# Minibinder against 5-formyltetrahydrofolate cyclo-ligase (Akkermansiaceae)

Target L104 is the residue to know at this site. It is a greasy leucine in a loop, and six side chains of the starting binder touch it: L32, Y54, A58, V61, R62 and F65. Around it lie three other kinds of surface:

- a hydrophobic patch made of C81, L82, P83 and V103
- charged residues K22, E61 and R85
- a glycine-rich loop, G141 to G143, next to Y140

The target is 5-formyltetrahydrofolate cyclo-ligase from Akkermansiaceae, and the sequence used may be one domain of it. The binder is a 66-residue minibinder whose helices 2 and 3 make most of the contacts.

Structures and outcomes here are computed, not measured: the effect of each replacement is inferred from how a structure prediction model rates the interface. "The reference" means the best-ranked design so far, and each candidate is a change to it.

Target sequence: MPETSTALLKQKLRGAVLSRLKALPDETRAHYSADLRTRLAPLLSGDTPLNICLFAPLAHEVDLMPLLKDHPQHRYHFPLCLPGRKLAFHLVRNPVEDLEPGVLGILAPKPALPLLAPEAADLIIVPGVAFTKDGNRLGYGGGYYDRYLPLCRQARLVSTAFPEQMQDTLPHDIHDCTIPLILTAGKR

Starting binder, the first reference: MSLVDRLKRAYEDFRRSGEVDPRDEEALMEILFEAKEELSRMSGEEARRVKEVYRRIAEEVRERFR

Predicted structure:
């Protein structure tokens, strides 16, 4: 099958998974989010401050924002989309003051905030639409993290998944990044 | 060609390709970045029209910037 056929299969699967996620009750999403924050806690324990790449959630996504208060010893960095499918991560200390609507209204850090060198990232929570147990990730299609993650030579890569995001298999592309650790919330 | 027309054309091209052609996606992203920057310097009825079209397209493709 040509590459266009694989891309169409990915887009169809994204649509199906996103539809299920958007249909989840708010209380179910909140419960999964709390469970995933608990499962992340062992990675966030310890006295040494880490540089952590996080993200402001879309309405259907896991809410990890409470980590800033629950594990305040760390430095949390948020993505800003740039032209050319590039990401920059900037330090956010106060989400209310530091985040603003970026391109397309997605909350993003103000560009003047301190820039994270990709090599300095210690832990990256990588968003996605769907995942496999083997660490394959289906992203949103823009390729932003797939371009950024290879620059982060020291970072641990972790994704958080609702049960509805887990798939037995995913369409494969040689350019897709693999996530070594995928934390899955318990079913409800 | 107006910014509104450019936005609509880029979105239509992106949708016509089945949302999988990287060239159409890149063109749409480029005009969306341009529109956001221009809106910061615009006012009045023209700004309102651009903002409405921008927001509609943005909601349709927002997840692509994740």
């Amino acid at each position: 099958m040509p590459e266009t056929s694989t891309a169409l299969l990915k887009q169809k699967l994204r649509g199906a998974v996103l539809s299920r996620l958007k249909a989840l009750p708010d209380e179910t999403r909140a419960h999964y989010s709390a469970d995933l924050r608990t499962r992340l806690a062992p990675l966030l324990s310890g006295d040494t401050p880490l540089n952590i790449c996080l993200f402001a959630p879309l309405a259907h996504e896991v809410d990890l924002m409470p980590l800033l208060k629950d594990h305040p010893q760390h430095r949390y960095h948020f993505p800003l989309c740039l032209p050319g499918r590039k990401l920059a991560f900037h330090l956010v200390r106060n989400p209310v003051e530091d985040l603003e609507p970026g391109v397309l209204g997605i909350l993003a850090p103000k560009p003047a905030l301190p820039l994270l060198a990709p090599e300095a990232a210690d832990l990256i929570i990588v968003p996605g639409v769907a995942f496999t147990k083997d660490g394959n990730r289906l992203g949103y299609g823009g390729g932003y993290y797939d371009r950024y993650l290879p620059l982060c030579r020291q970072a641990r890569l972790v994704s958080t998944a609702f049960p509805e995001q887990m798939q037995d298999t995913l369409p494969h592309d040689i350019h897709d990044c693999t996530i070594p650790l995928i934390l899955t919330a318990g079913k409800r | 060609m107006s910014l509104v027309d450019r936005l609509k054309r880029a979105y239509e091209d992106f949708r016509r390709s089945g949302e999988v052609d990287p060239r159409d996606e890149e063109a749409l992203m480029e005009i969306l970045f341009e529109a956001k920057e221009e809106l910061s310097r615009m006012s009045g009825e023209e700004a309102r029209r651009v903002k409405e079209v921008y927001r509609r397209i943005a909601e349709e493709v927002r997840e692509r910037f994740r």

## R62->D with E63->A

Bottom line on R62->D with E63->A: much poorer predicted binding. The reference stays as it is.

Both positions are on helix 3. In the reference, R62 lies against target L58, L104 and I106 and hydrogen-bonds to the backbone of L104, while E63 forms a salt bridge with target K22. With both replaced, the model no longer places either side chain with confidence. A likely reason is that alanine cannot pair with K22 and aspartate is too short to cover what arginine covers. The two effects are not separated.

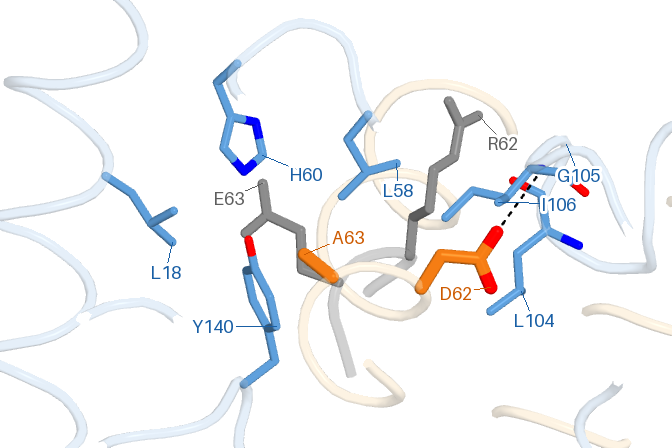
Close-up of R62->D and E63->A, with the old side chains in gray, the new ones in orange and target residues, including L58, L104 and Y140, in blue. The close-ups each come from a single predicted structure, whose polar contacts are dashed; the text follows the consensus of the predictions, so the two can differ.

## K36->Q with Y54->K

K36->Q with Y54->K appears inconsequential for predicted binding, so the reference is kept.

K36, on helix 2, packs against target G102 and V103; Q36 keeps only V103. On helix 3, Y54 hydrogen-bonds to the backbone of L104, and K54 does the same with the backbone of neighboring V103. R62 loses its hydrogen bond to L104. One polar contact is largely traded for another, which may be why the prediction hardly moves.

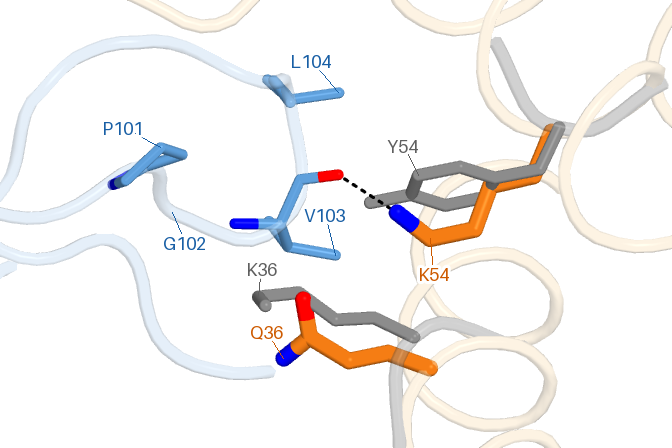
Close-up of K36->Q and Y54->K beside target P101, G102, V103 and L104.

## E25->Y with K36->M

Following E25->Y with K36->M, this binder is predicted to bind the target less tightly. The reference does not change.

Both residues are on helix 2. E25 forms a salt bridge with target R85, and K36 rests on G102 and V103. Neither new side chain gets a reliable placement. Tyrosine carries no charge to offer R85, which probably contributes, but the share due to K36->M is unknown.

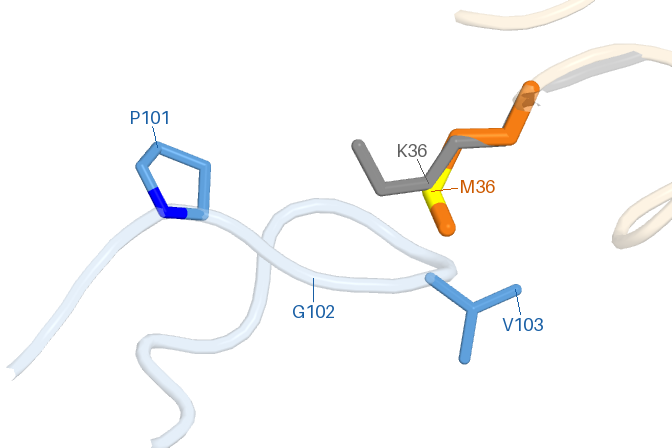
Close-up of K36->M beside target P101, G102 and V103.

## E25->N with F33->E

Bottom line on E25->N with F33->E: much poorer predicted binding. The reference stands.

F33, on helix 2, fills the hydrophobic patch of target C81, L82, P83 and V103. E25 again starts out paired with R85. After the double replacement, the model cannot settle either residue. A negative charge facing a greasy patch is a plausible cause, and neutral asparagine also gives up the pairing with R85. The pair was tried only together, so the blame cannot be divided.

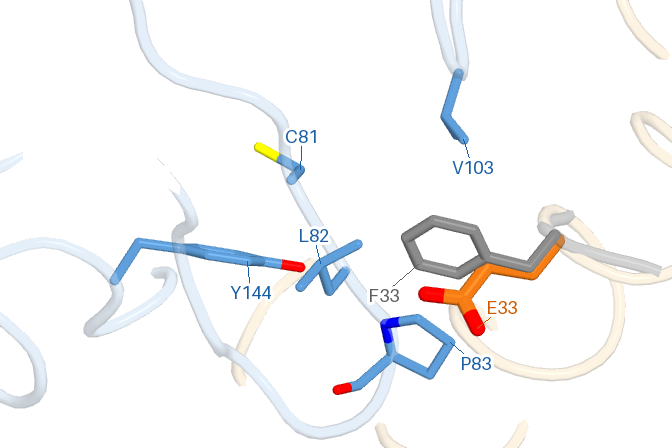
Close-up of F33->E, laid onto the earlier design's pose, beside target C81, L82, P83, V103 and Y144.

## R66->N

R66->N appears detrimental to predicted binding, and the reference is unchanged.

R66 sits in the loop at the binder's C-terminal end. It forms a salt bridge with target E61, hydrogen-bonds to the backbone of A56, and packs on L58, P127 and Y140. N66 has no dependable placement. Asparagine is shorter and neutral, so it probably cannot replace either the charge pairing or the broad packing.

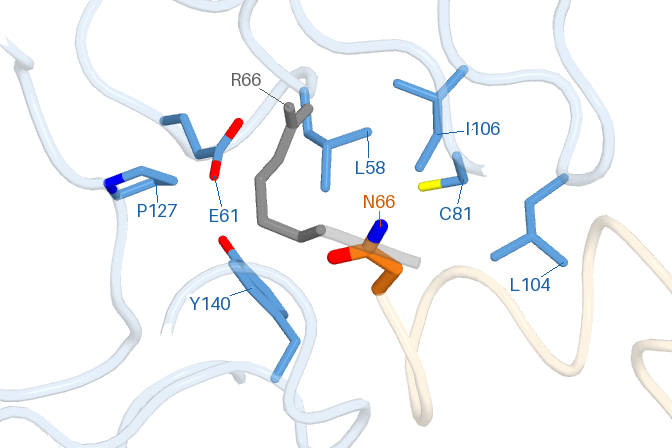
Close-up of R66->N beside target residues including L58, E61, P127 and Y140.

## R64->Y

Following R64->Y, this binder is predicted to bind the target more tightly. Y64 is carried into the reference.

R64, on helix 3, hydrogen-bonds to the backbone of target G141 but also lies close to R14, which has the same charge. Y64 still packs on G141, and the binder's own backbone now hydrogen-bonds with G141 and G142. There are losses too: R62 drops its hydrogen bond to L104, and E63 no longer packs on Y140. Relief from the like charge at R14 may account for the gain.

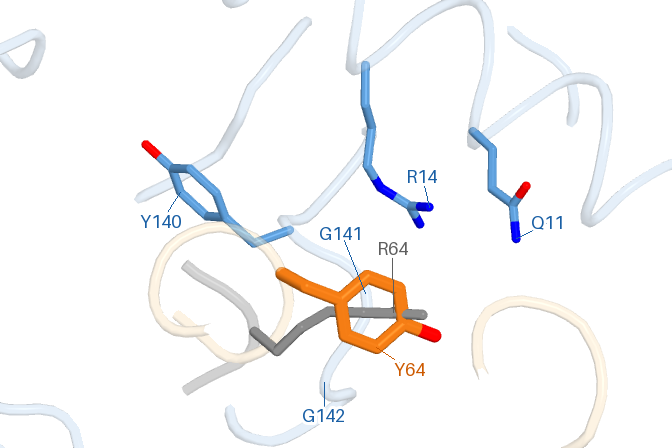
Close-up of R64->Y beside target Q11, R14, Y140, G141 and G142.

## K36->H with F65->L

Bottom line on K36->H with F65->L: improved predicted binding. Both replacements join the reference.

H36 packs on target G102 and V103, just as K36 does. On helix 3, F65 touches only L104 in this reference, whereas L65 reaches C81, V103, L104, I106 and Y144. Y54 also shifts its hydrogen bond from V103 to L104. Leucine is smaller than phenylalanine and may fit this greasy surface better, but the two replacements arrive together and neither can claim the gain.

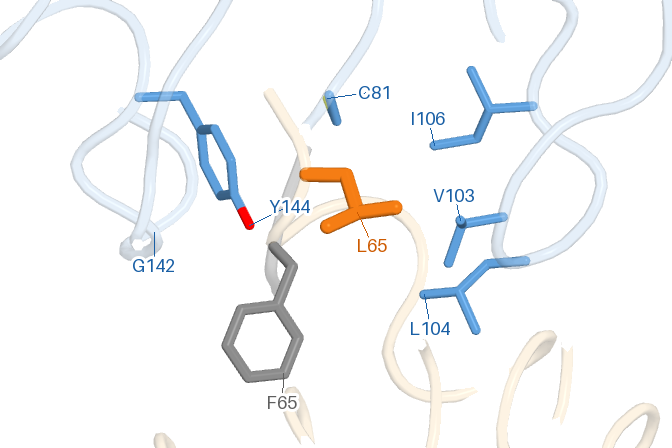
Close-up of F65->L beside target residues including C81, V103, L104, I106 and Y144.

## Y54->L with E63->R

Y54->L with E63->R appears detrimental to predicted binding. The reference holds.

L54 still packs on target L104 but loses the hydrogen bond to its backbone. E63 gives up its salt bridge with K22, and R63 packs on L18 and Y140 instead. Placing a positive charge where K22 had a negative partner is a likely problem, though the lost hydrogen bond at 54 could matter as well.

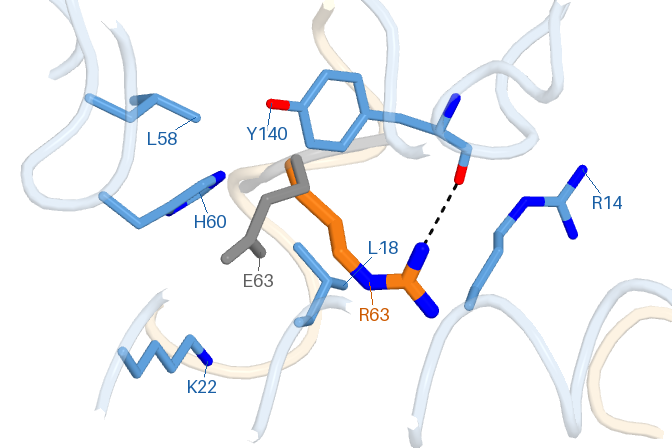
Close-up of E63->R beside target residues including L18, K22, H60 and Y140.

## V20->A with F33->Y

Following V20->A with F33->Y, this binder is predicted to bind the target much less tightly. The reference remains.

V20, in the loop before helix 2, packs on target T4 and L8. F33 still covers C81, L82, P83 and V103. Neither replacement is placed with any certainty. Alanine offers less greasy surface than valine, and tyrosine brings a polar hydroxyl to a hydrophobic patch. Either could be responsible.

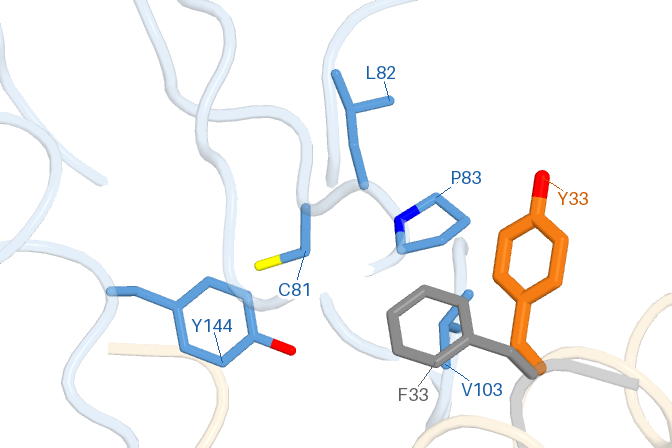
Close-up of F33->Y beside target C81, L82, P83, V103 and Y144.

## L65->F with R66->N

Bottom line on L65->F with R66->N: much poorer predicted binding. The reference is retained.

L65 has its wide set of hydrophobic contacts to lose, and R66 its salt bridge with target E61 and its hydrogen bond to the backbone of A56. The model holds neither new side chain in a trustworthy position. R66->N alone was already predicted to hurt an earlier reference, so the missing charge probably matters here too. What L65->F adds is not isolated.

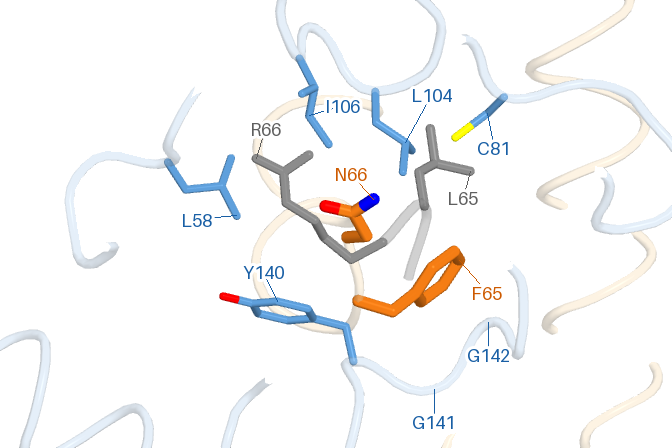
Close-up of L65->F and R66->N beside target residues including L58, C81, L104, I106 and Y140.

## E25->K

E25->K appears beneficial to predicted binding, and K25 enters the reference.

The replacement reverses the charge. E25 gives up its salt bridge with target R85, and K25 hydrogen-bonds to the backbone of G141 instead. The contacts show this exchange but do not explain why it comes out ahead.

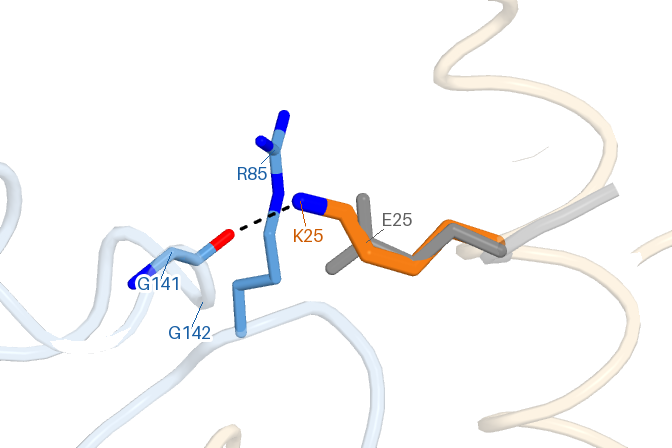
Close-up of E25->K beside target R85, G141 and G142.

## F33->W

Following F33->W, this binder is predicted to bind the target less tightly. The reference keeps F33.

W33 touches the same four target residues as F33: C81, L82, P83 and V103. The losses are elsewhere, as V20 leaves T4, H36 leaves G102 and R66 no longer packs on E61. Tryptophan is larger than phenylalanine, and its bulk may disturb the surrounding fit.

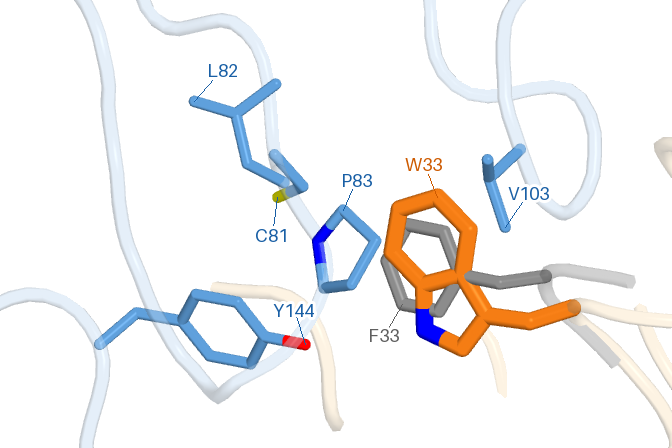
Close-up of F33->W beside target C81, L82, P83, V103 and Y144.

## F33->Y

Bottom line on F33->Y: much poorer predicted binding. The reference is not replaced.

This time tyrosine is tested alone, and its contacts with the patch can no longer be modelled reliably. The two side chains differ only by a hydroxyl, so the cost of placing a polar group against a greasy surface is the likely reason.

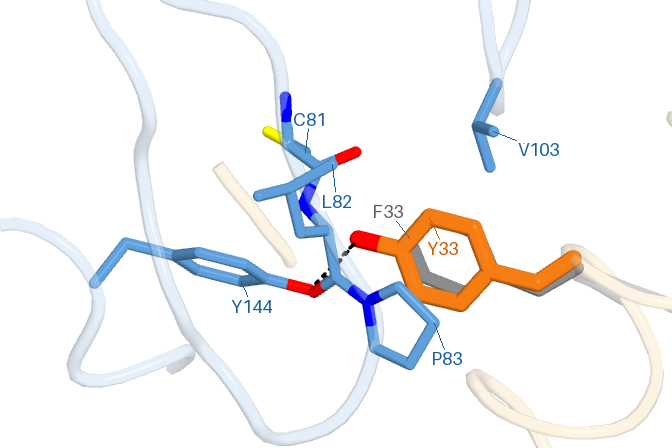
Close-up of F33->Y, tested alone, beside target C81, L82, P83, V103 and Y144.

## P22->E with Y54->K

P22->E with Y54->K appears beneficial to predicted binding. Both replacements go into the reference.

P22, at the start of helix 2, has no steady target contact, while E22 forms a salt bridge with target R85, the residue E25 once paired with. K54 hydrogen-bonds to the backbone of V103, where Y54 used that of L104. V20 gains A7 and Q11 but loses T4. The new charge pair is a reasonable explanation, although the contribution of K54 is not separated.

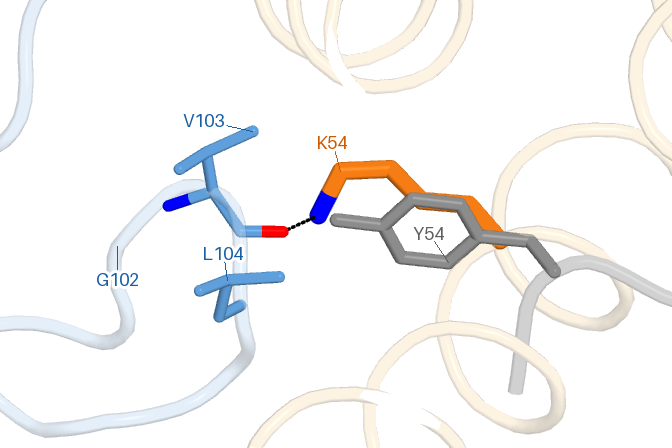
Close-up of Y54->K beside target G102, V103 and L104.

## D13->N with E63->D

Following D13->N with E63->D, this binder is predicted to bind the target about as tightly as the reference, which stays in place.

Position 13, on helix 1, has no steady target contact before or after. D63 keeps the salt bridge with target K22 and the packing on L18, and adds Y140. Keeping the negative charge probably explains the small effect.

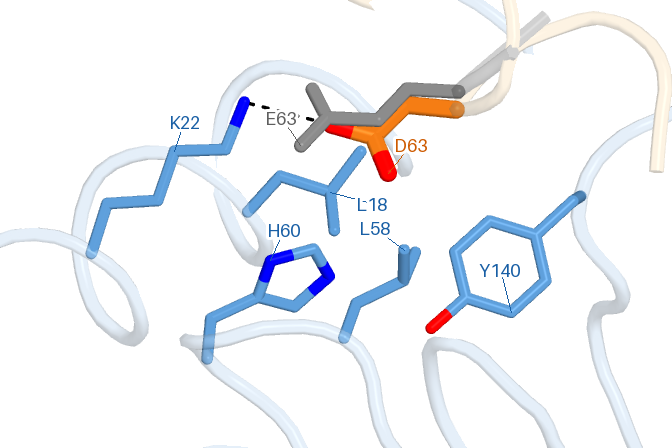
Close-up of E63->D, made with D13->N, beside target L18, K22, L58, H60 and Y140.

## A47->G with E63->D

Bottom line on A47->G with E63->D: predicted binding unaffected. The reference is again unchanged.

Position 47, on helix 3, touches nothing steadily on the target with either residue. D63 again pairs with target K22 and packs on L18 and Y140, consistent with the acid's charge mattering more than its length.

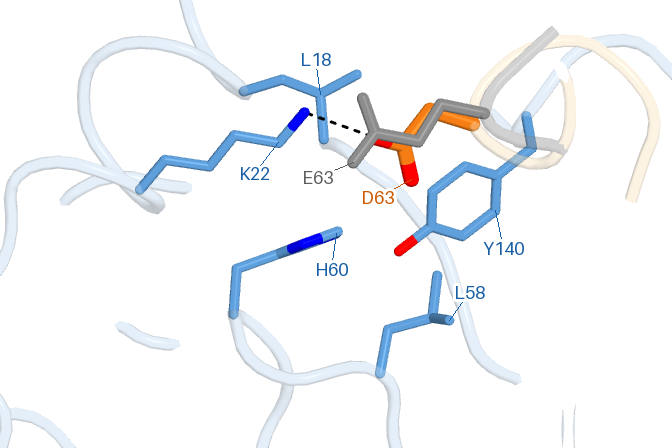
Close-up of E63->D, made with A47->G, beside target L18, K22, L58, H60 and Y140.

## The best design

The best-ranked design is the reference set by P22->E with Y54->K. Relative to the start it carries E22, K25, H36, K54, Y64 and L65, and it is predicted to bind far better than the starting binder.

Final binder: MSLVDRLKRAYEDFRRSGEVDERDKEALMEILFEAHEELSRMSGEEARRVKEVKRRIAEEVREYLR

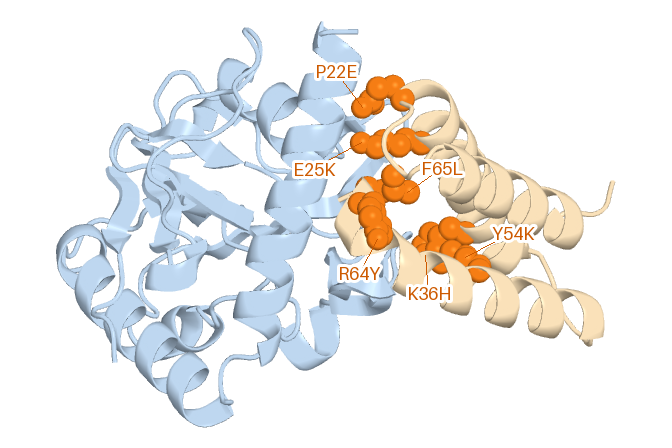
The whole final complex, with the target in pale blue, the binder in pale orange and the side chains that differ from the start as orange spheres.

## What this target wants from a binder

The predictions favor the following.

**Hydrophobic patch.** Position 33 faces target C81, L82, P83 and V103 and wants phenylalanine. Tyrosine alone does much worse and tryptophan does worse. Glutamate also fails, though it was tried only with a second replacement. Avoid polarity and extra bulk here.

**Charged residues.** Position 66 wants arginine to pair with target E61, and asparagine is a poor substitute. Position 63 wants an acid for K22: aspartate serves about as well as glutamate, while alanine and arginine appear only in pairs that do worse. Glutamate at 22 is a promising partner for R85, but its gain came together with K54.

**Glycine loop.** Lysine at 25 and tyrosine at 64 each help when changed alone. Avoid arginine at 64, close to target R14.

**More tolerant or unresolved positions.** Position 54 accepts tyrosine or lysine, both of which hydrogen-bond to the target's backbone. Histidine at 36 and leucine at 65 improved the design together, so their separate worth is open. Keeping valine at 20 and arginine at 62 is the cautious choice, since their replacements were tried only in pairs that did much worse.